The target is a TRASH domain-containing protein from Sulfodiicoccus acidiphilus.

Target sequence: MVEGSGCALCGASWGNVWRDVEGTRLFFCCEVCAVGFTNFVERAKRDAGWSKVDRVRIVGDFRGRKGSVESGGERRVYFFTLNSDGSLRTFLRTE

Starting nanobody, numbered sequentially along the chain: QVQLVESGGGLVQAGDSLRLSCAASGRTLEDLYMGWFRQAPGKERERVASIHGFYGSTDYADSVKGRFTISRDNAKRTLYLQMNTLKPEDTAVYYCAAEDFGRRDYWGQGTQVTVSS

This is the structural model for those sequences.
């Protein structure tokens, strides 16, 4: 589902937040990252018309992230940023 | 590069409060994930509290929830740990720590906190 170790959104190693997202239990360093990741995935699903996401890959940092999502062999890439409450601030398909 | 220097440790009695400070240099706190860790004799180092530098969101170990508060002053580049209602089991060396979100971490030298019964 997600590549790398640490927080599924930002990569930080510390914290103890766990959430089920798309059928996978994921680690997050804090609640904002957990909420933000979930909001991103759900927004990508609505934009793409997908019922599920099989893989998520995120690069960048809080200034701007590219999130790659895959479902059934289809792939999209979005640029996104978050507000401090985990809501999406920007969301734009780039691929 | 980030340098971290803790202060404020000492010997106190059970029930007392103590505030630890951590002076950071080299980077703004908003760009780091920071926290406080502790290590008691014969035990592994454990996370006490952490704070996301950009979002300000915090996370605490269950053993300190409701008693300890992590905070910061970004202008002074200082991280704090307010420790209330201290117990003998809080006795440990306390470390300030920071990481570049999974890439590189930085550690202070530690400050001793001893809580007598």
């Amino acid at each position: 589902m997600v590549e790398g170790s640490g927080c599924a959104l930002c990569g930080a190693s510390w914290g103890n937040v766990w959430r089920d997202v798309e059928g996978t239990r994921l680690f997050f360093c804090c609640e904002v990252c957990a909420v933000g990741f979930t909001n991103f995935v759900e927004r990508a699903k609505r934009d793409a018309g997908w019922s599920k996401v099989d893989r998520v890959r995120i690069v960048g940092d809080f200034r701007g992230r590219k999130g790659s999502v895959e479902s059934g062999g289809e792939r999209r890439v979005y640029f996104f940023t978050l507000n401090s409450d985990g809501s999406l601030r920007t969301f734009l398909r780039t691929e | 590069q980030v340098q971290l220097v803790e202060s404020g440790g000492g010997l106190v009695q059970a029930g007392d409060s103590l505030r630890l400070s951590c002076a950071a240099s080299g980077r703004t706190l908003e760009d780091l994930y920071m926290g406080w860790f502790r290590q008691a004799p014969g035990k592994e180092r454990e996370r006490v509290a952490s704070i996301h530098g950009f979002y300000g969101s915090t996370d605490y170990a269950d053993s300190v929830k409701g008693r300890f508060t992590i905070s910061r002053d970004n202008a002074k580049r200082t991280l704090y740990l307010q420790m209330n209602t201290l117990k003998p089991e809080d006795t440990a060396v306390y470390y300030c720590a920071a990481e570049d979100f999974g890439r590189r971490d930085y550690w202070g030298q530690g400050t001793q906190v001893t809580v007598s019964s």

All structures and binding effects described here are computed predictions, not measurements.

Round 1 makes F101V in the binder's CDR3, where Phe101 rests against the target's Cys10. Predicted binding is much weaker than for the starting design, which remains the running best. The variant cannot be placed on the target with confidence, so its contacts are unknown. A short, branched valine probably cannot reach the surface that the aromatic ring covers.

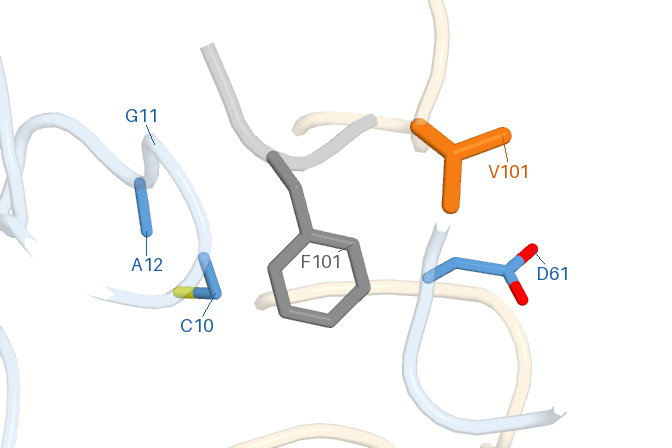
F101V laid onto the earlier design's pose, with the old side chain in gray, the new one in orange and target residues Cys10, Gly11, Ala12 and Asp61 in blue. Each close-up shows one of several predicted models, with close polar atoms joined by dashes; the text goes by what most predictions agree on, which may be fewer bonds.

Round 2 tries E99Q, also in CDR3. Glu99 lies along the target's Ala12, Ser13 and Trp14 and hydrogen bonds to the backbone and side chain of Ser13. The mutation weakens predicted binding sharply and is dropped. No reliable pose emerges. Glutamine is nearly the same size as glutamate, but it is neutral and replaces an accepting oxygen with a donor group, which suggests that the site depends on the carboxylate itself.

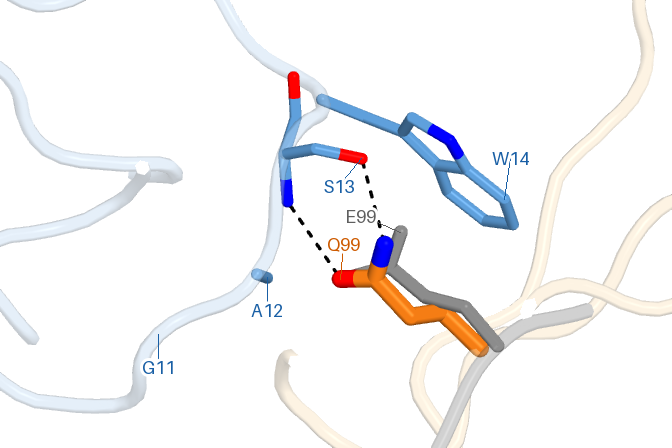
E99Q beside target residues Gly11, Ala12, Ser13 and Trp14.

In round 3, D31H replaces the CDR1 aspartate that forms a salt bridge with the target's Arg63. The variant is predicted to bind far more weakly, so Asp31 stays. Its position on the target is uncertain, but histidine is mostly uncharged at neutral pH and would be a poor substitute as a partner for arginine.

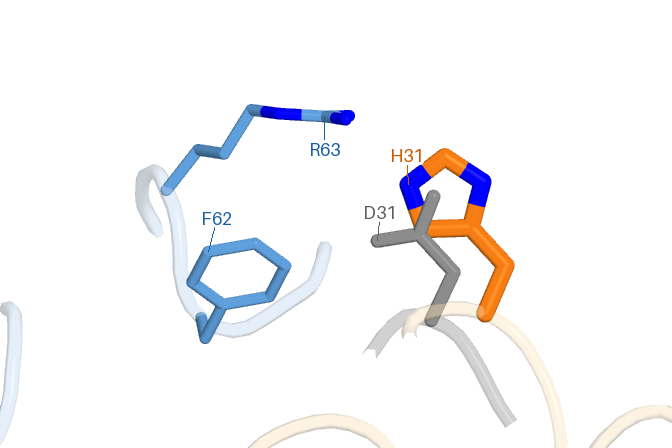
D31H with the target's Phe62 and Arg63.

Round 4 introduces G102L at a CDR3 glycine that only grazes the target's Gly11, Ala12 and Ser13. Predicted binding is much weaker, and the running best is unchanged. There is no trustworthy model of the new contacts. Leucine may be too bulky this close to the target loop, or CDR3 may need a backbone shape that glycine adopts more easily.

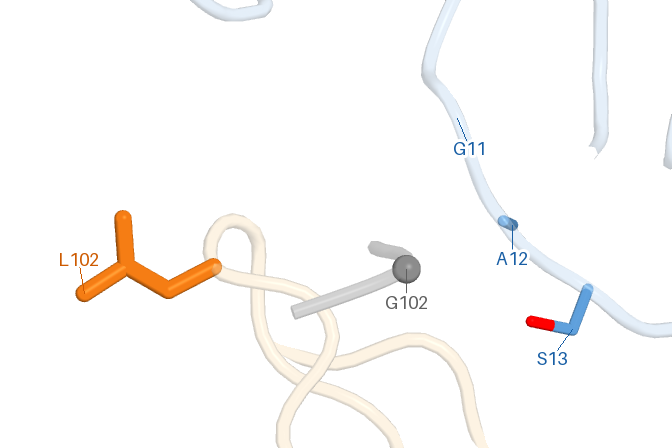
G102L overlaid on the earlier design's pose, near target residues Gly11, Ala12 and Ser13.

Round 5 tests A97L at the base of CDR3, where the methyl group of Ala97 touches the target's Trp14. The result is far weaker predicted binding, and alanine is retained. The complex is too uncertain to inspect. In the running best, the binder's Tyr33, Phe37, Arg47, Glu99 and Asp105 also surround this tryptophan, so a larger side chain plausibly takes up space that the indole ring needs.

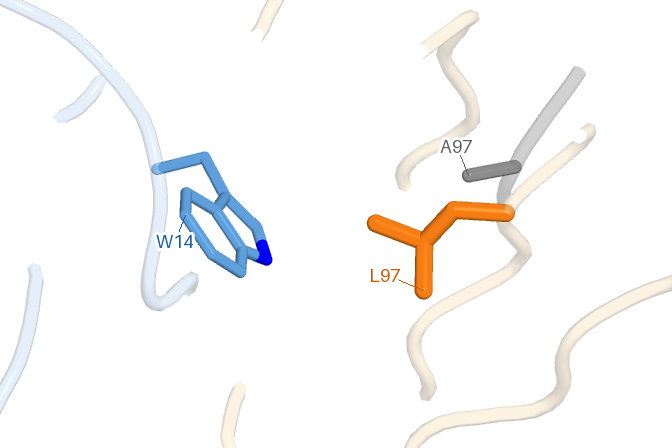
A97L next to the target's Trp14.

Round 6 returns to the binder's Glu99 with E99S, changing the residue that hydrogen bonds to the target's Ser13 and touches Ala12 and Trp14 on either side. Binding is predicted to be much weaker, and the starting design stays in place. The variant has no dependable pose. Serine can form hydrogen bonds, but it has neither the reach nor the charge of glutamate, so the missing carboxylate is again the likely cause.

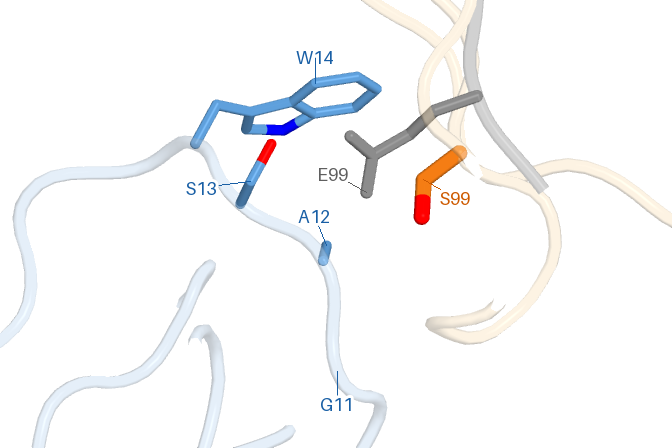
E99S with target residues Gly11, Ala12, Ser13 and Trp14.

Round 7 makes F54G in CDR2, where Phe54 leans on the target's Phe62. Predicted binding becomes much stronger, and this variant is the new running best. Gly54 itself hardly meets Phe62, but the neighbouring binder residue Tyr55 gains contacts with the target's Cys33 and Phe62. Removing the ring seems to give the tyrosine room, or the loop enough flexibility, to settle against the target. A side chain can make a reasonable-looking contact of its own and still hold back a neighbour.

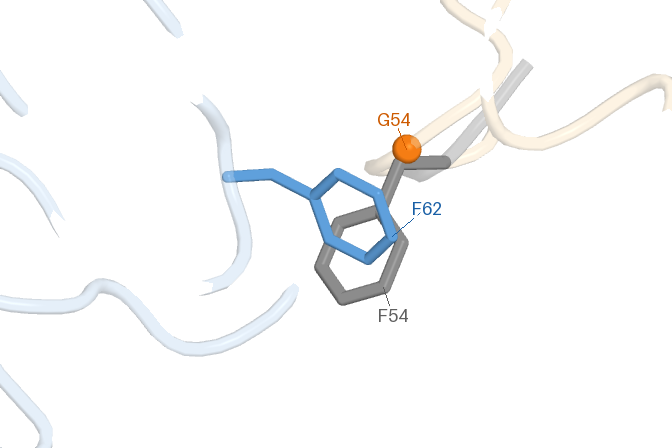
F54G beside the target's Phe62.

Round 8 adds D105E to the design carrying F54G. Asp105, in CDR3, sits against the target's Trp14. This strengthens predicted binding, and the running best now carries F54G/D105E. Glu105 touches the same tryptophan, so the contacts do not explain the gain. One possibility is that the extra methylene fits the indole more comfortably while the charge is preserved.

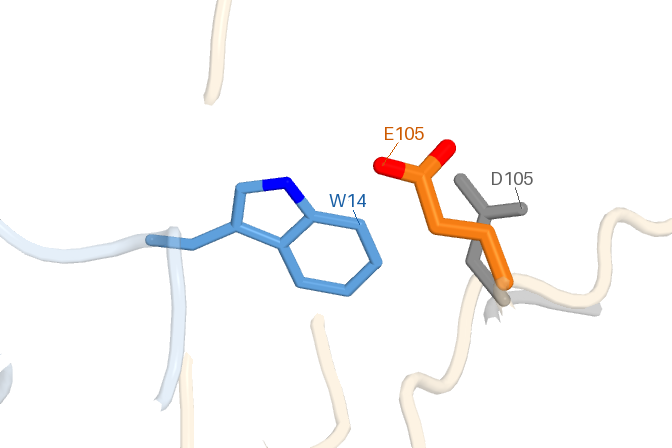
D105E with the target's Trp14.

Round 9 tries E99P. In the running best, the binder's Glu99 lies against the target's Ala12, Ser13 and Trp14, with hydrogen bonds to the Ser13 side chain and to the backbone of Ser13 and Trp14. With proline, predicted binding is far weaker, and the mutation is discarded. No convincing pose is found. Proline's side chain cannot make those hydrogen bonds, and its ring may also distort the CDR3 backbone.

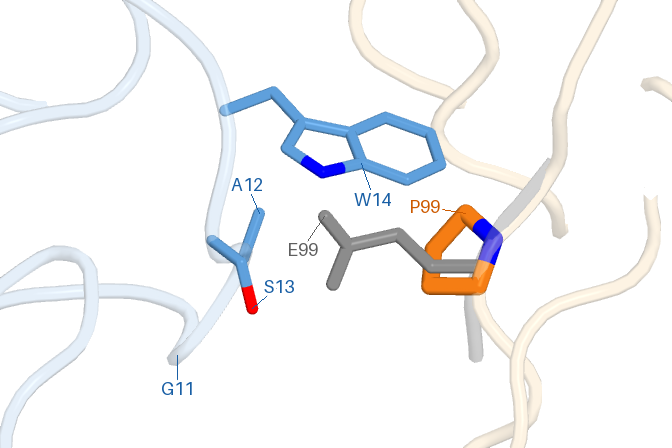
E99P laid onto the earlier design's pose, with target residues Gly11, Ala12, Ser13 and Trp14.

In round 10, S50A removes the hydroxyl from a CDR2 serine that only brushes the target's Gly15. Predicted binding is weaker, so Ser50 is kept. Ala50 makes no consistent contact with the target, and the binder's Asp59 loses its hydrogen bond to the backbone of the target's Asn16. The serine may therefore act indirectly, helping to position nearby binder residues.

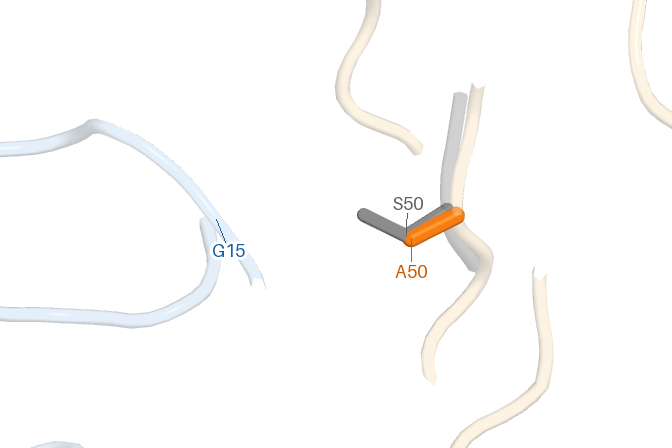
S50A near the target's Gly15.

Round 11 applies E99S to the F54G/D105E design, in which Glu99 hydrogen bonds to the target's Ser13 and Trp14 and touches Ala12 in the same loop. Once more the variant is expected to bind much more weakly, and it is set aside. Its binding geometry cannot be resolved. The gains at binder positions 54 and 105 apparently do not make up for losing the carboxylate, which glutamine, serine and proline all lack.

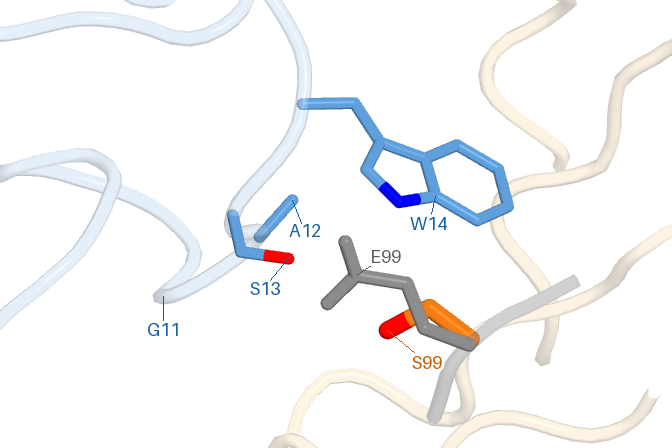
E99S alongside the target's Gly11, Ala12, Ser13 and Trp14.

Round 12 makes G54I at the CDR2 glycine, which has only glancing contact with the target's Phe62. Predicted binding weakens greatly, and Gly54 stays. Ile54 does pack against Phe62, but the binder's Tyr55 loses the target's Phe62 and Leu82, and the salt bridge from binder Asp31 to target Arg63 disappears. This agrees with round 7: bulk at position 54, whether aromatic or aliphatic, appears to win a local contact at the expense of more useful ones.

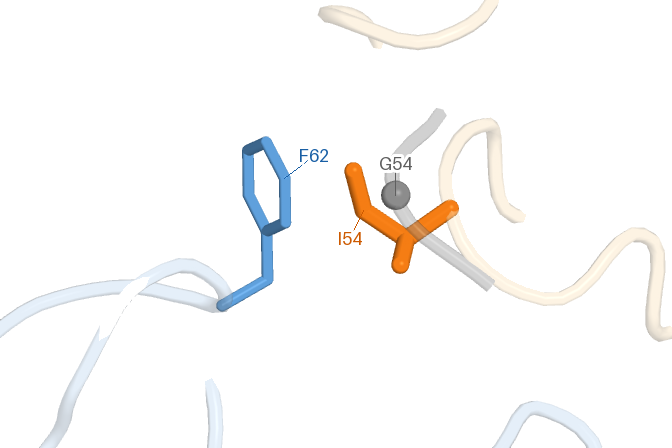
G54I next to the target's Phe62.

Round 13 tests S57I in CDR2, where Ser57 sits against the target's Cys30 and Val32. The prediction is much weaker binding, and the running best stands. Ile57 touches the same residues, and the binder's Phe101 gains contact with the target's Ala12. However, binder Tyr33 loses its hydrogen bond to the backbone of target Trp14, while binder Arg47 and His52 lose contact with target Gly15 and Cys30, respectively. Such scattered changes suggest that the larger side chain shifts the whole nanobody on the target.

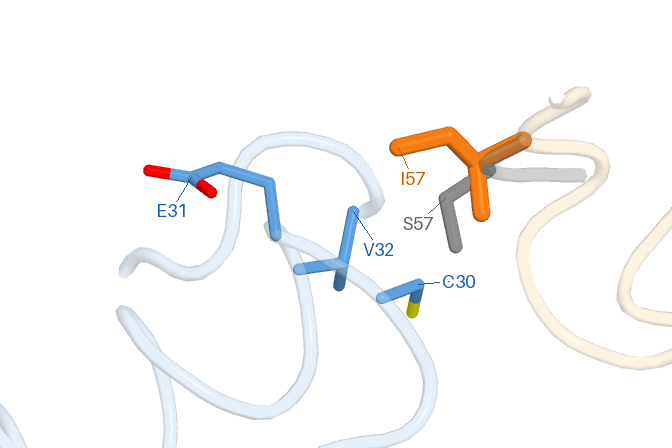
S57I with target residues Cys30, Glu31 and Val32.

Round 14 introduces Y55M in CDR2. In the running best, Tyr55 is nestled against the target's Val32, Cys33, Phe62 and Leu82 and hydrogen bonds to the target's Arg65. Methionine gives far weaker predicted binding and is not carried forward. It keeps Val32 and Leu82 but loses Cys33, Phe62 and the bond to Arg65. Elsewhere, the binder's Tyr33, Arg47, His52 and Phe101 show the same changes as in round 13. A flexible thioether probably cannot replace either the broad ring or the polar tip of tyrosine.

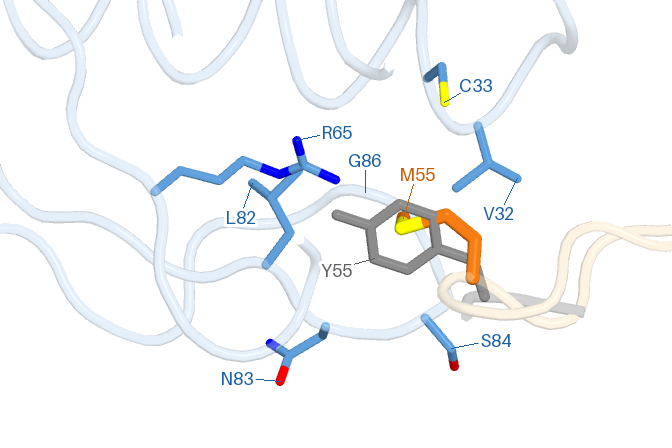
Y55M among target residues Val32, Cys33, Arg65, Leu82, Asn83 and Ser84.

In round 15, Y55F takes just the hydroxyl from the same tyrosine, which bonds to the target's Arg65 while contacting Val32, Cys33, Phe62 and Leu82. Predicted binding is much weaker, and tyrosine is retained. Phe55 still meets the target's Val32, Cys33 and Leu82 and picks up Leu9 and Ser84, but it loses Phe62 and the hydrogen bond to Arg65. The binder's Asp59 also loses its bond to the backbone of the target's Asn16. The hydroxyl likely anchors the ring in a particular position, and packing alone does not seem to compensate.

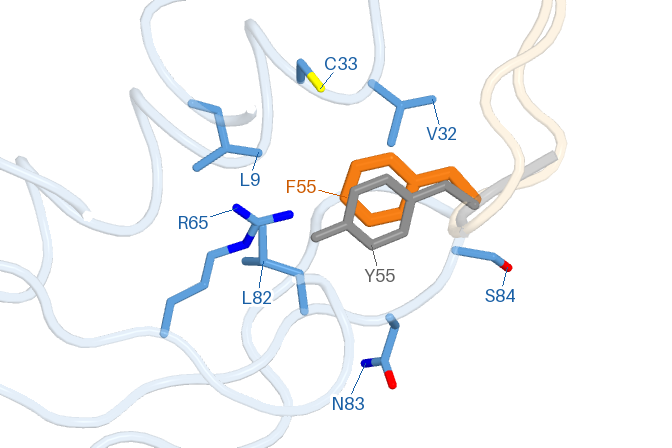
Y55F with the target's Leu9, Val32, Cys33, Arg65, Leu82 and Ser84.

Round 16 tries Y55I, putting a branched aliphatic side chain in place of the tyrosine that touches the target's Val32, Cys33, Phe62 and Leu82 and bonds to Arg65. The variant is predicted to bind far more weakly, leaving the running best as it is. Ile55 reaches only the target's Val32 and Ser84. Binder Phe101 gains contact with target Ala12, and binder Glu105 gains a hydrogen bond to target Trp14. Against that, binder Tyr33 loses its bonds to the target backbone at Trp14 and Cys29, and binder Arg47 leaves target Gly15. Like methionine and phenylalanine, isoleucine gives up the target's Phe62 and the bond to Arg65, which points to a need for ring and hydroxyl together.

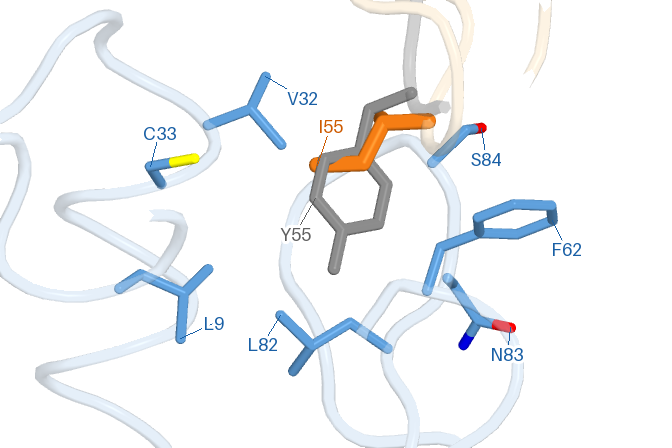
Y55I among target residues Leu9, Val32, Cys33, Phe62, Leu82 and Ser84.

The best design overall is F54G/D105E. Its predicted binding is much stronger than that of the starting nanobody, and its interface is modelled with confidence.

Final sequence: QVQLVESGGGLVQAGDSLRLSCAASGRTLEDLYMGWFRQAPGKERERVASIHGGYGSTDYADSVKGRFTISRDNAKRTLYLQMNTLKPEDTAVYYCAAEDFGRREYWGQGTQVTVSS

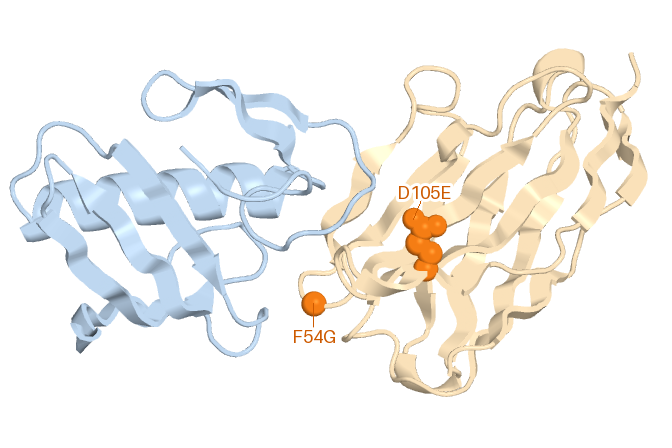
The whole final complex, with the target in pale blue, the binder in pale orange and the F54G/D105E changes as orange spheres.

The predictions favor a binder that encloses the target's Trp14 and hydrogen bonds to the loop carrying it. In the final design, the binder's Tyr33, Phe37, Arg47, Ala97, Glu99, Glu105 and Trp107 surround that tryptophan, so the framework contributes alongside the CDRs. Position 99 calls for glutamate, whose carboxylate can reach the target's Ser13 and the adjoining backbone; glutamine, serine and proline all fare much worse. Position 97 does better with alanine than with leucine, and position 105 with glutamate than with aspartate. Nearby, the predictions favor keeping the binder's Phe101 against the target's Cys10, and keeping Gly102, whose backbone hydrogen bonds to that of the target's Gly11.

In CDR2, the favored arrangement is a tyrosine at position 55, with its ring against the target's Val32, Cys33, Phe62 and Leu82 and a hydrogen bond to the target's Arg65. It does best with small neighbours, glycine at 54 and serine at 57. Serine is also preferred to alanine at 50, possibly because it supports the bond from binder Asp59 to target Asn16. In CDR1, an acidic residue at 31 suits the target's Arg63. The changes to avoid are added hydrophobic bulk at binder positions 54, 57, 97 and 102, loss of the ring at 101, and removal of the charged or polar groups of Asp31, Tyr55 and Glu99, even by substitutions that look conservative.